The target is bacterial carbon monoxide dehydrogenase.

Target sequence: MIFEGKIDIGVPPEKAWDFLIDVNRFSSCLPGLEKVTQLDERTFDGVLGATVGPISGKFMFRSTIVESIPPKELVVRTEGTDSVTKSIMNVKMTVALTEPVANRTELGYHANVEIKGRLAILGDMVLRATAVLLLEEFSRRLRTLLEENESKVS

Starting binder: MQKYGEIFLRKADEYIKKIDKGEVTDDKEIEKLADKLAKLYKKALKESGLLDNVSEERQDEVQKMTKLGFIFVFKNRRAQ

Modelled complex:
């Protein structure tokens, strides 16, 4: 399953980049994040509560940064397991930052999502509809936190 | 676990079993089951907070899309 899109953010790319690579700041954009632990420079473990998917309990995951080209491109692989459905999710996320308008960032994303197990029975239409809701909430939080912090700095 | 998420999973399992056993034979019954699941799924989405900043019009669109998705899944399983 492929998900892709763009997020317009009212800060320069370097500011957006610094936010995205700081797991403690970035995690505020993840609906239902309960815990994040940095294992090393490129590896994080985390726990997302029921708000990741309306029928999941806790989603326990490990994310690994596979490529980083500051401040332009980040490639992250995530593998996780849902505690209730025992479903396994694998995500390869590519994030690209560009500056088509001065002092604004266009964040382009491309996610390849593989789901194995019970959650896959929902089917592509339901899973896609849910993922869009999650991405919209992520985008809303990202803009709020980044643009609010930029306002305070200036 | 969220209340409606548990109810949804239990009902989804129940309906899938009926379809796999051949106990659901017409399209009207499939539409009824899909509608029930889509309503439960929307309640689960609300309970999780994912709909908090979503307009009522878009919530209705999501419910319609999930109903169609469940109809498709159920019809495919019946055909097997």
């Amino acid at each position: 399953m492929i998900f892709e899109g763009k997020i317009d953010i009212g800060v320069p790319p370097e500011k957006a980049w610094d936010f995205l690579i700081d797991v403690n700041r970035f995690s505020s954009c993840l609906p239902g994040l309960e815990k994040v632990t940095q294992l090393d420079e490129r590896t994080f473990d985390g726990v997302l509560g029921a708000t990741v998917g309306p029928i999941s309990g806790k989603f326990m995951f490990r994310s690994t940064i596979v490529e980083s080209i500051p401040p332009k491109e980040l490639v992250v692989r995530t593998e996780g397991t849902d505690s209730v459905t025992k479903s396994i999710m694998n995500v390869k996320m590519t994030v690209a930052l560009t500056e088509p308008v001065a002092n604004r960032t266009e964040l382009g994303y491309h996610a390849n999502v593989e789901i194995k197990g019970r959650l896959a029975i929902l089917g592509d239409m339901v899973l896609r509809a849910t993922a869009v809701l999650l991405l919209e909430e992520f985008s809303r939080r990202l803009r709020t936190l980044l643009e609010e912090n930029e306002s305070k700095v200036s | 676990m969220q209340k409606y998420g548990e109810i949804f999973l239990r009902k989804a399992d129940e309906y899938i079993k009926k379809i796999d056993k051949g106990e659901v034979t017409d399209d009207k019954e499939i539409e009824k089951l899909a509608d029930k699941l889509a309503k439960l799924y929307k309640k689960a989405l609300k309970e999780s907070g994912l709909l908090d900043n979503v307009s009522e019009e878009r919530q209705d669109e999501v419910q319609k899309m999930t109903k169609l998705g469940f109809i498709f899944v159920f019809k495919n399983r019946r055909a097997q």

All structures and binding changes here are computed predictions, not lab measurements.

## Round 1: Glycine in helix 3

What does the binder mutation G69I do?

Result: It is predicted to impair binding severely. G69 just grazes target M125 and V126, and with isoleucine the binder cannot be placed reliably. There may be too little room for a branched side chain.

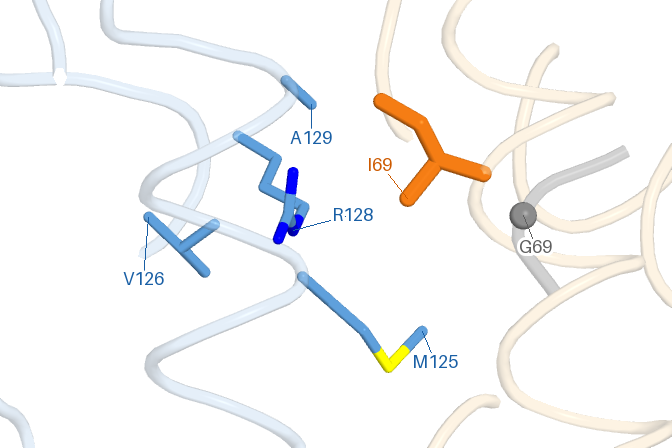
G69I near target M125 and V126, with the old side chain gray, the new one orange and target residues blue. Each close-up shows one of several predicted models, with close polar atoms joined by dashes; only those that persist from model to model count as bonds in the text.

## Round 2: Methionine in helix 2

How does S48M fare?

Result: The predicted effect is strongly negative. Serine rests against target T51, whereas methionine only brushes target A50. Binder Q2, L9 and F70 also lose contacts, suggesting that the long side chain unsettles the wider fit.

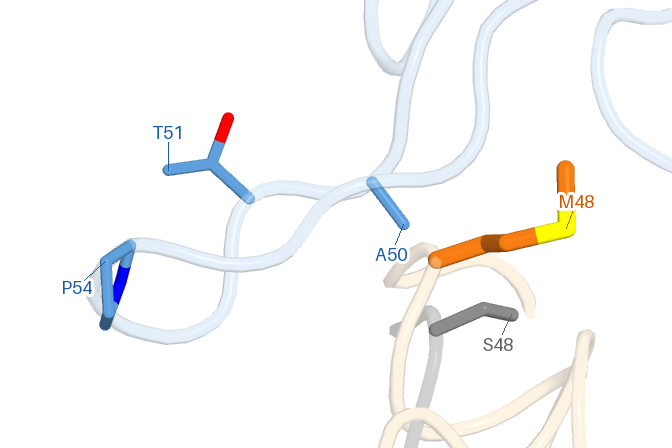
S48M beside target A50, T51 and P54.

## Round 3: The N-terminus

What happens with M1Y?

Result: It is predicted to be harmful. Methionine lies against target V84, but the stiffer tyrosine finds no lasting partner, and binder F70 loses target L122.

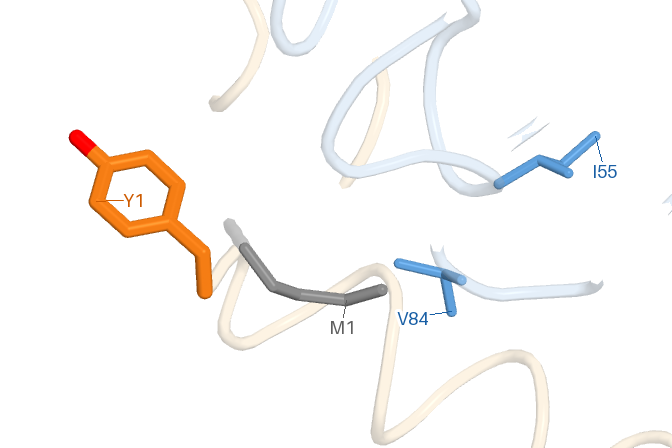
M1Y with target I55 and V84.

## Round 4: Three scattered sites

What about G5K+L50V+R58L?

Result: The predicted effect is very negative. Originally, G5 skims target P54, loop residue L50 meets target L134, and R58 forms a salt bridge with target E136. The variant has no dependable placement, so the cause is unresolved.

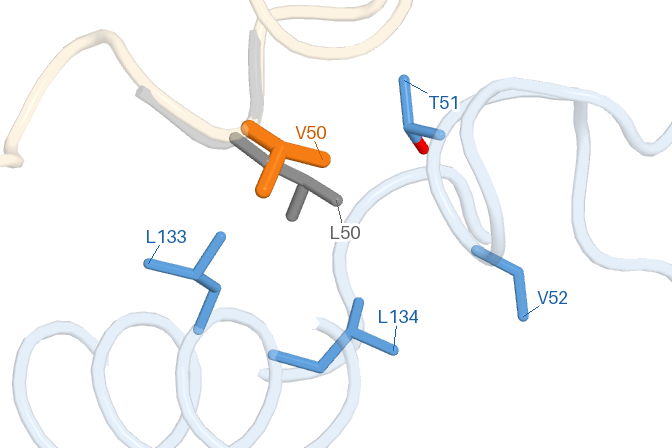
L50V, overlaid on the earlier pose, near target L133 and L134.

## Round 5: Along helix 3

How does R58N+L68I+V73F compare?

Result: It is predicted to impair binding greatly. Positions 68 and 73 go from glancing contact to packing against target M125 and I121, respectively. However, the bridge to target E136 disappears and binder Q2 and L9 lose contacts, which may outweigh the added packing.

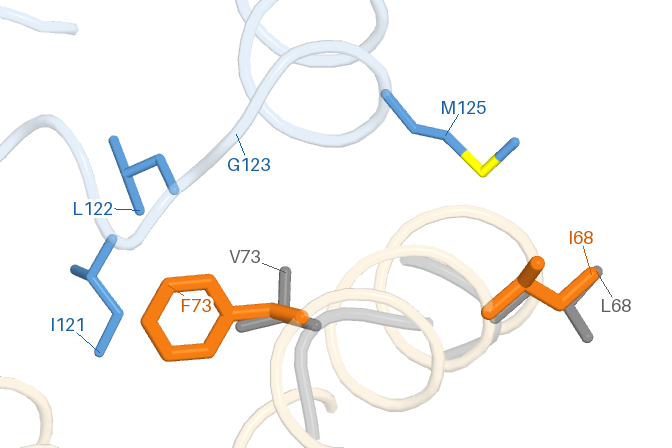
V73F and L68I near target I121 and M125.

## Round 6: Alanines and a threonine

What follows from L9A+R58T+G69A?

Result: The set is predicted to be very harmful, leaving no reliable binding position. It removes the leucine lying against target T85 and R118, drops the arginine paired with target E136, and adds a methyl near target M125. Any of these could contribute.

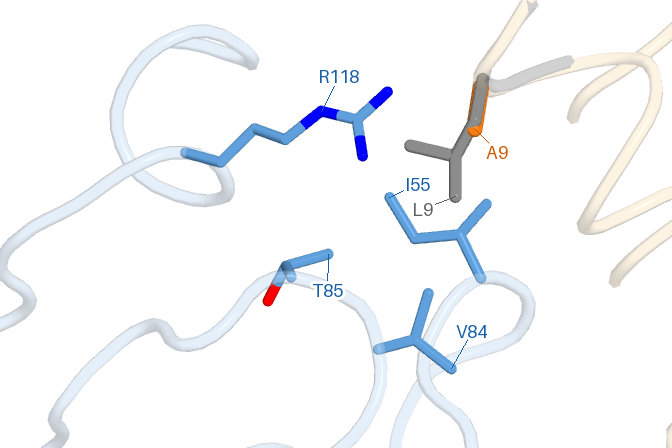
L9A, overlaid on the earlier pose, near target T85 and R118.

## Round 7: Related side chains

What does F8W+D13E+L68M change?

Result: The predicted effect is negative. W8 keeps target L122 and adds target P54, E13 preserves the salt bridge to target R118, and position 68 still skims target M125. These contacts do not explain the decline.

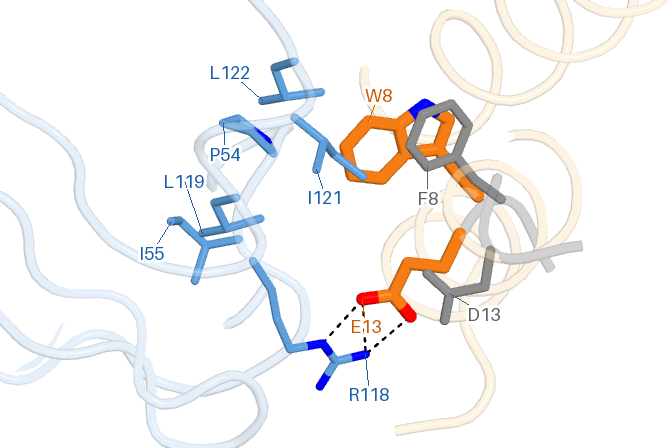
F8W and D13E with target P54, R118 and L122.

## Round 8: Arginine at 70

How does F70R do?

Result: It is predicted to impair binding sharply. Phenylalanine nestles against target L122 and V126, while arginine instead hydrogen bonds to the backbone of target I121 and L122. Those bonds probably cannot repay the lost packing and the cost of putting charge on a greasy patch.

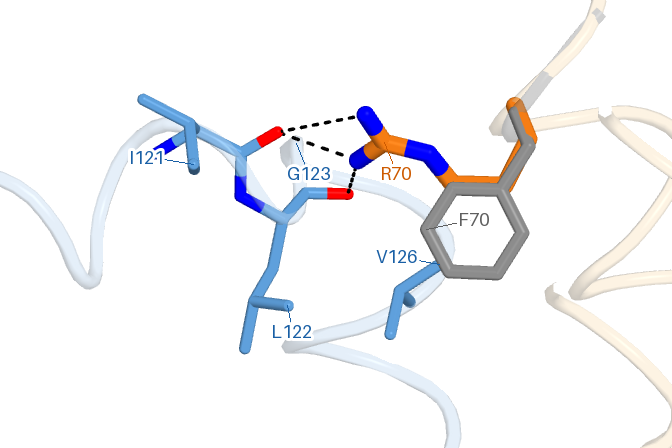
F70R beside target I121, L122 and V126.

## Round 9: Glutamate at 58

What does the charge reversal R58E do?

Result: It is predicted to be highly harmful, and the binder's placement becomes uncertain. Arginine pairs with target E136, so glutamate likely turns attraction into repulsion.

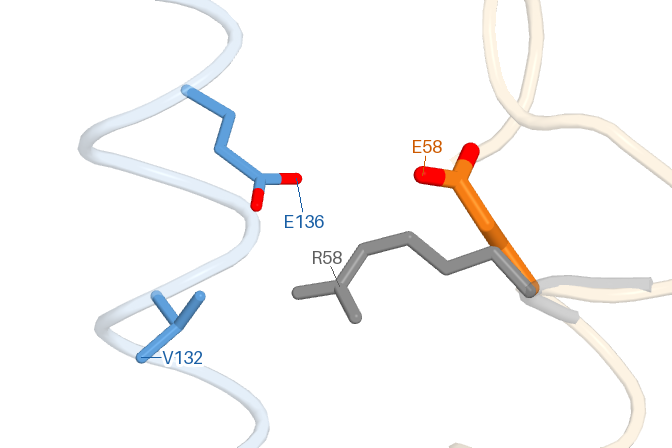
R58E, overlaid on the earlier pose, near target V132 and E136.

## Round 10: Helices 1 and 2

What comes of L9F+D13N+Y41A?

Result: The predicted effect is strongly negative, with no trustworthy arrangement of the complex. L9F adds bulk by target T85, and D13N removes the charge facing target R118. Y41A deletes a ring that covers target P54 and V126, along with its hydrogen bond to target T130. Their shares cannot be separated.

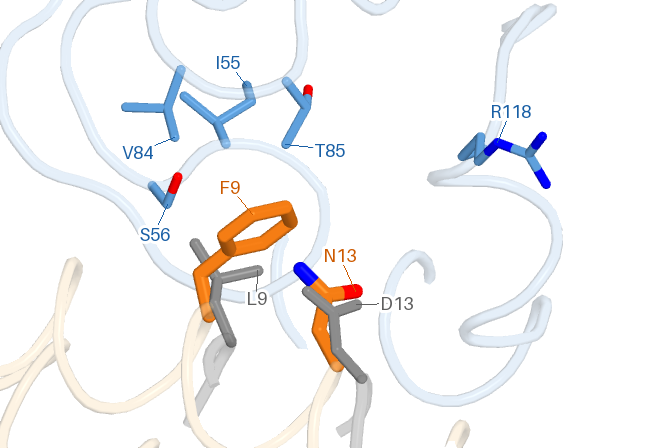
L9F and D13N near target T85 and R118.

## Round 11: The loop and helix 3

How about N53S+F70L+V73I?

Result: Together they are predicted to impair binding. S53 retains the hydrogen bond to target E137 but loses target R140, and L70 keeps target V126 but loses target L122. Position 73 stays marginal. The smaller side chains at 53 and 70 may lack reach.

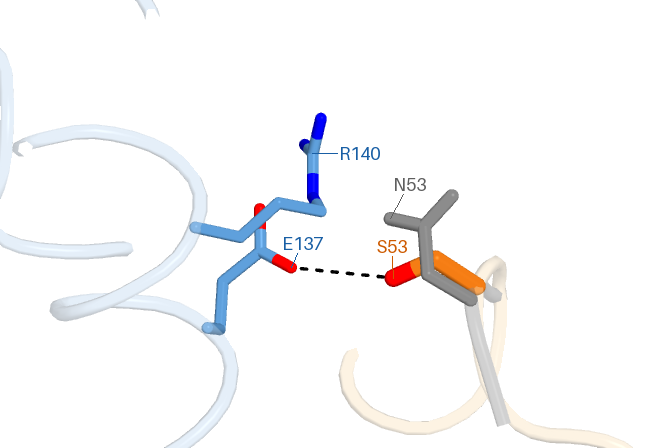
N53S with target E137 and R140.

## Round 12: Isoleucine in helix 2

What does S48I do?

Result: It is predicted to improve binding, and the variant becomes the current lead. Isoleucine trades serine's contact with target T51 for packing against target A50 and P54. Its compact, branched shape may suit this nonpolar spot better than the longer methionine.

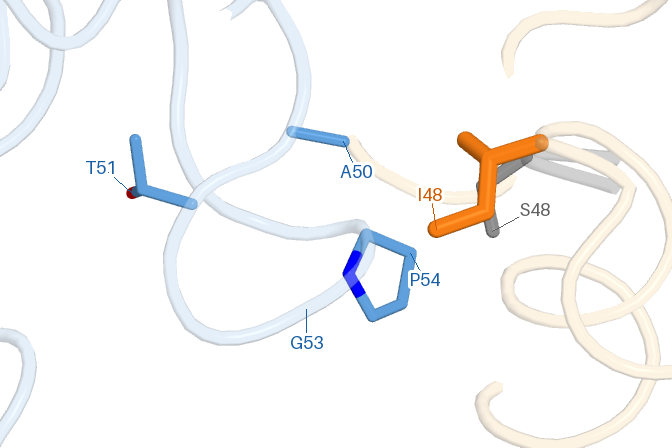
S48I beside target A50, T51 and P54.

## Round 13: Phenylalanines and a serine

How does Y41F+I48S+T66F compare with the current lead?

Result: It is predicted to be harmless but no real gain, so it is not adopted. F41 keeps tyrosine's packing without the hydrogen bond to target T130, S48 returns to target T51, and binder L45 loses target L133. F66 holds target V126 and adds target A129, possibly offsetting those losses.

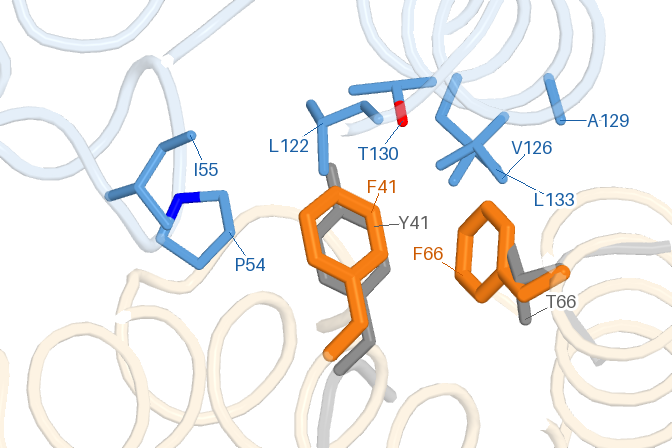
Y41F and T66F near target P54, V126, A129 and T130.

## Round 14: Histidine at 58

What happens with R58H?

Result: The predicted effect is negative. The salt bridge to target E136 fades to a faint touch, plausibly because histidine is shorter and mostly uncharged.

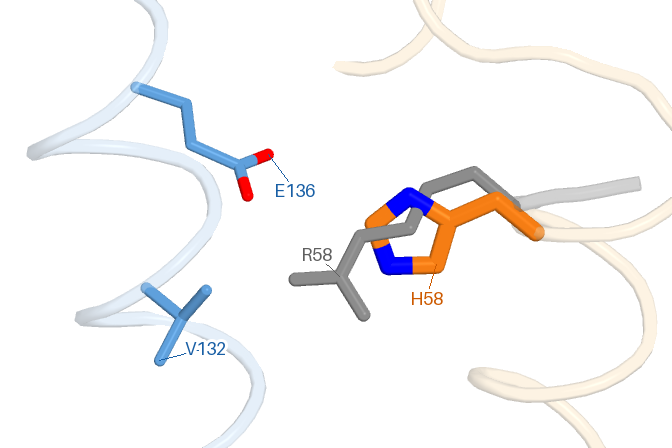
R58H near target V132 and E136.

## Round 15: A mutation in each helix

How does E6W+I48S+T66F fare?

Result: The combination is predicted to be helpful and becomes the current lead. E6 has no stable partner, whereas W6 lies against target V84. F66 again adds target A129, S48 only brushes target A50 and T51, and binder L45 loses target L133.

Broader hydrophobic coverage may explain the gain. Relative to round 13, this variant both adds W6 and retains Y41, so tryptophan cannot take sole credit.

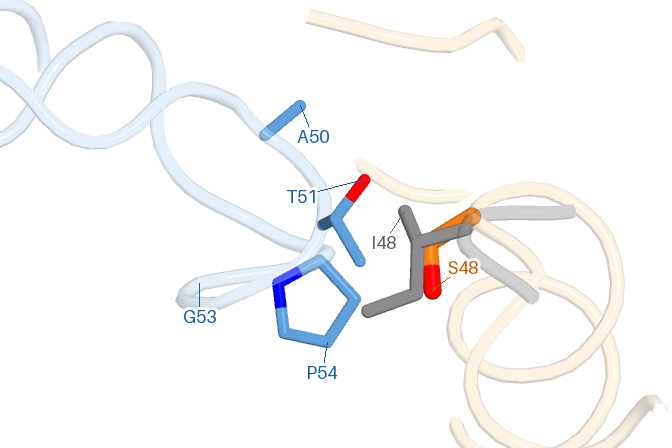
I48S beside target A50, T51 and P54.

## Round 16: Serine in helix 1

What does F8S do?

Result: It is predicted to be very harmful. The ring sits against target I55 and L122, while serine holds neither. The binder shifts: its W6 leaves target V84, its Y41 loses target L122 and the bond to target T130, and its R77 approaches the similarly charged target R118. Despite some new packing at target T130, the ring seems needed as an anchor.

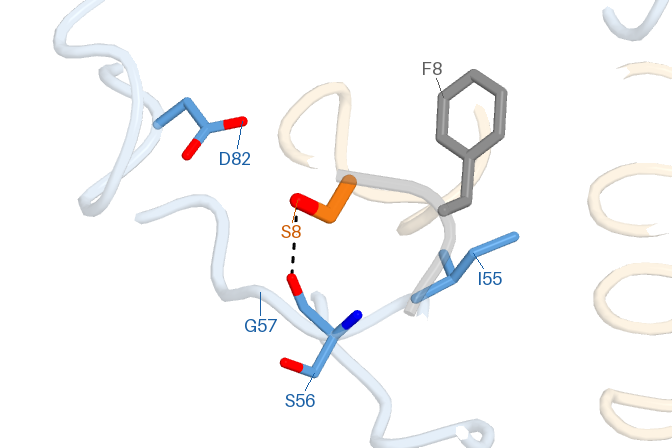
F8S near target I55, S56 and D82, with the old binder overlaid on the new pose.

## Round 17: Asparagine at 1

What about M1N?

Result: The predicted effect is roughly neutral, and the current lead stays. Position 1 gives up target I55 while binder Q2 picks up target A50, perhaps in compensation.

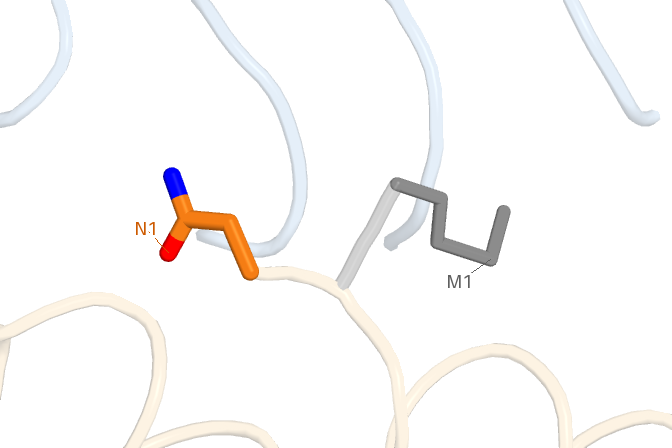
M1N, with the old binder overlaid on the new pose and no target residue close enough to draw.

## Round 18: Aliphatic side chains

How does R58L+V62I+F66I do?

Result: It is predicted to impair binding. L58 cannot bridge to target E136, and I66 keeps target V126 but loses target A129. Position 62 still meets target L133 and binder L45 regains it, apparently without making up the difference.

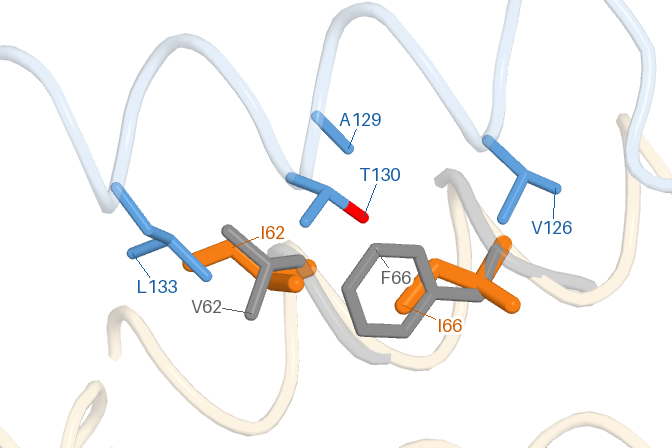
F66I and V62I near target V126, A129 and L133.

## What this target wants

The best design comes from round 15 and is predicted to bind far better than the start. It carries E6W+T66F, with position 48 back to serine.

Final binder: MQKYGWIFLRKADEYIKKIDKGEVTDDKEIEKLADKLAKLYKKALKESGLLDNVSEERQDEVQKMFKLGFIFVFKNRRAQ

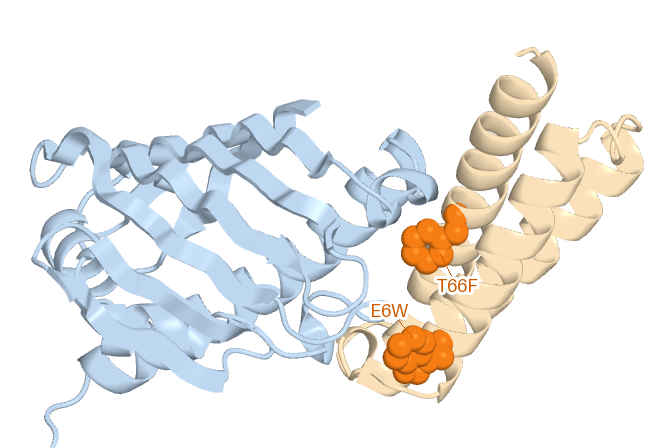
The final complex, with the target pale blue, the binder pale orange and E6W+T66F as orange spheres.

The predictions favor an aromatic core on the binder: F8 against target I55 and L122, F70 against target L122 and V126, and Y41 over target P54 with a hydrogen bond to target T130. W6 and F66 extend this surface to target V84 and A129, though neither is tested alone. Aliphatic side chains flank it, with binder L9 at target T85 and binder L50, L51 and V62 at target L133.

Among polar contacts, the predictions most clearly favor binder R58 opposite target E136, since every variant replacing it fares worse. Binder D13 facing target R118 and binder N53 facing target E137 also look worth keeping, on evidence from combined mutations only.

They argue against a charge at binder position 70, a small polar residue at 8, tyrosine at 1 and bulk at 69. At 48, they favor serine or isoleucine over methionine.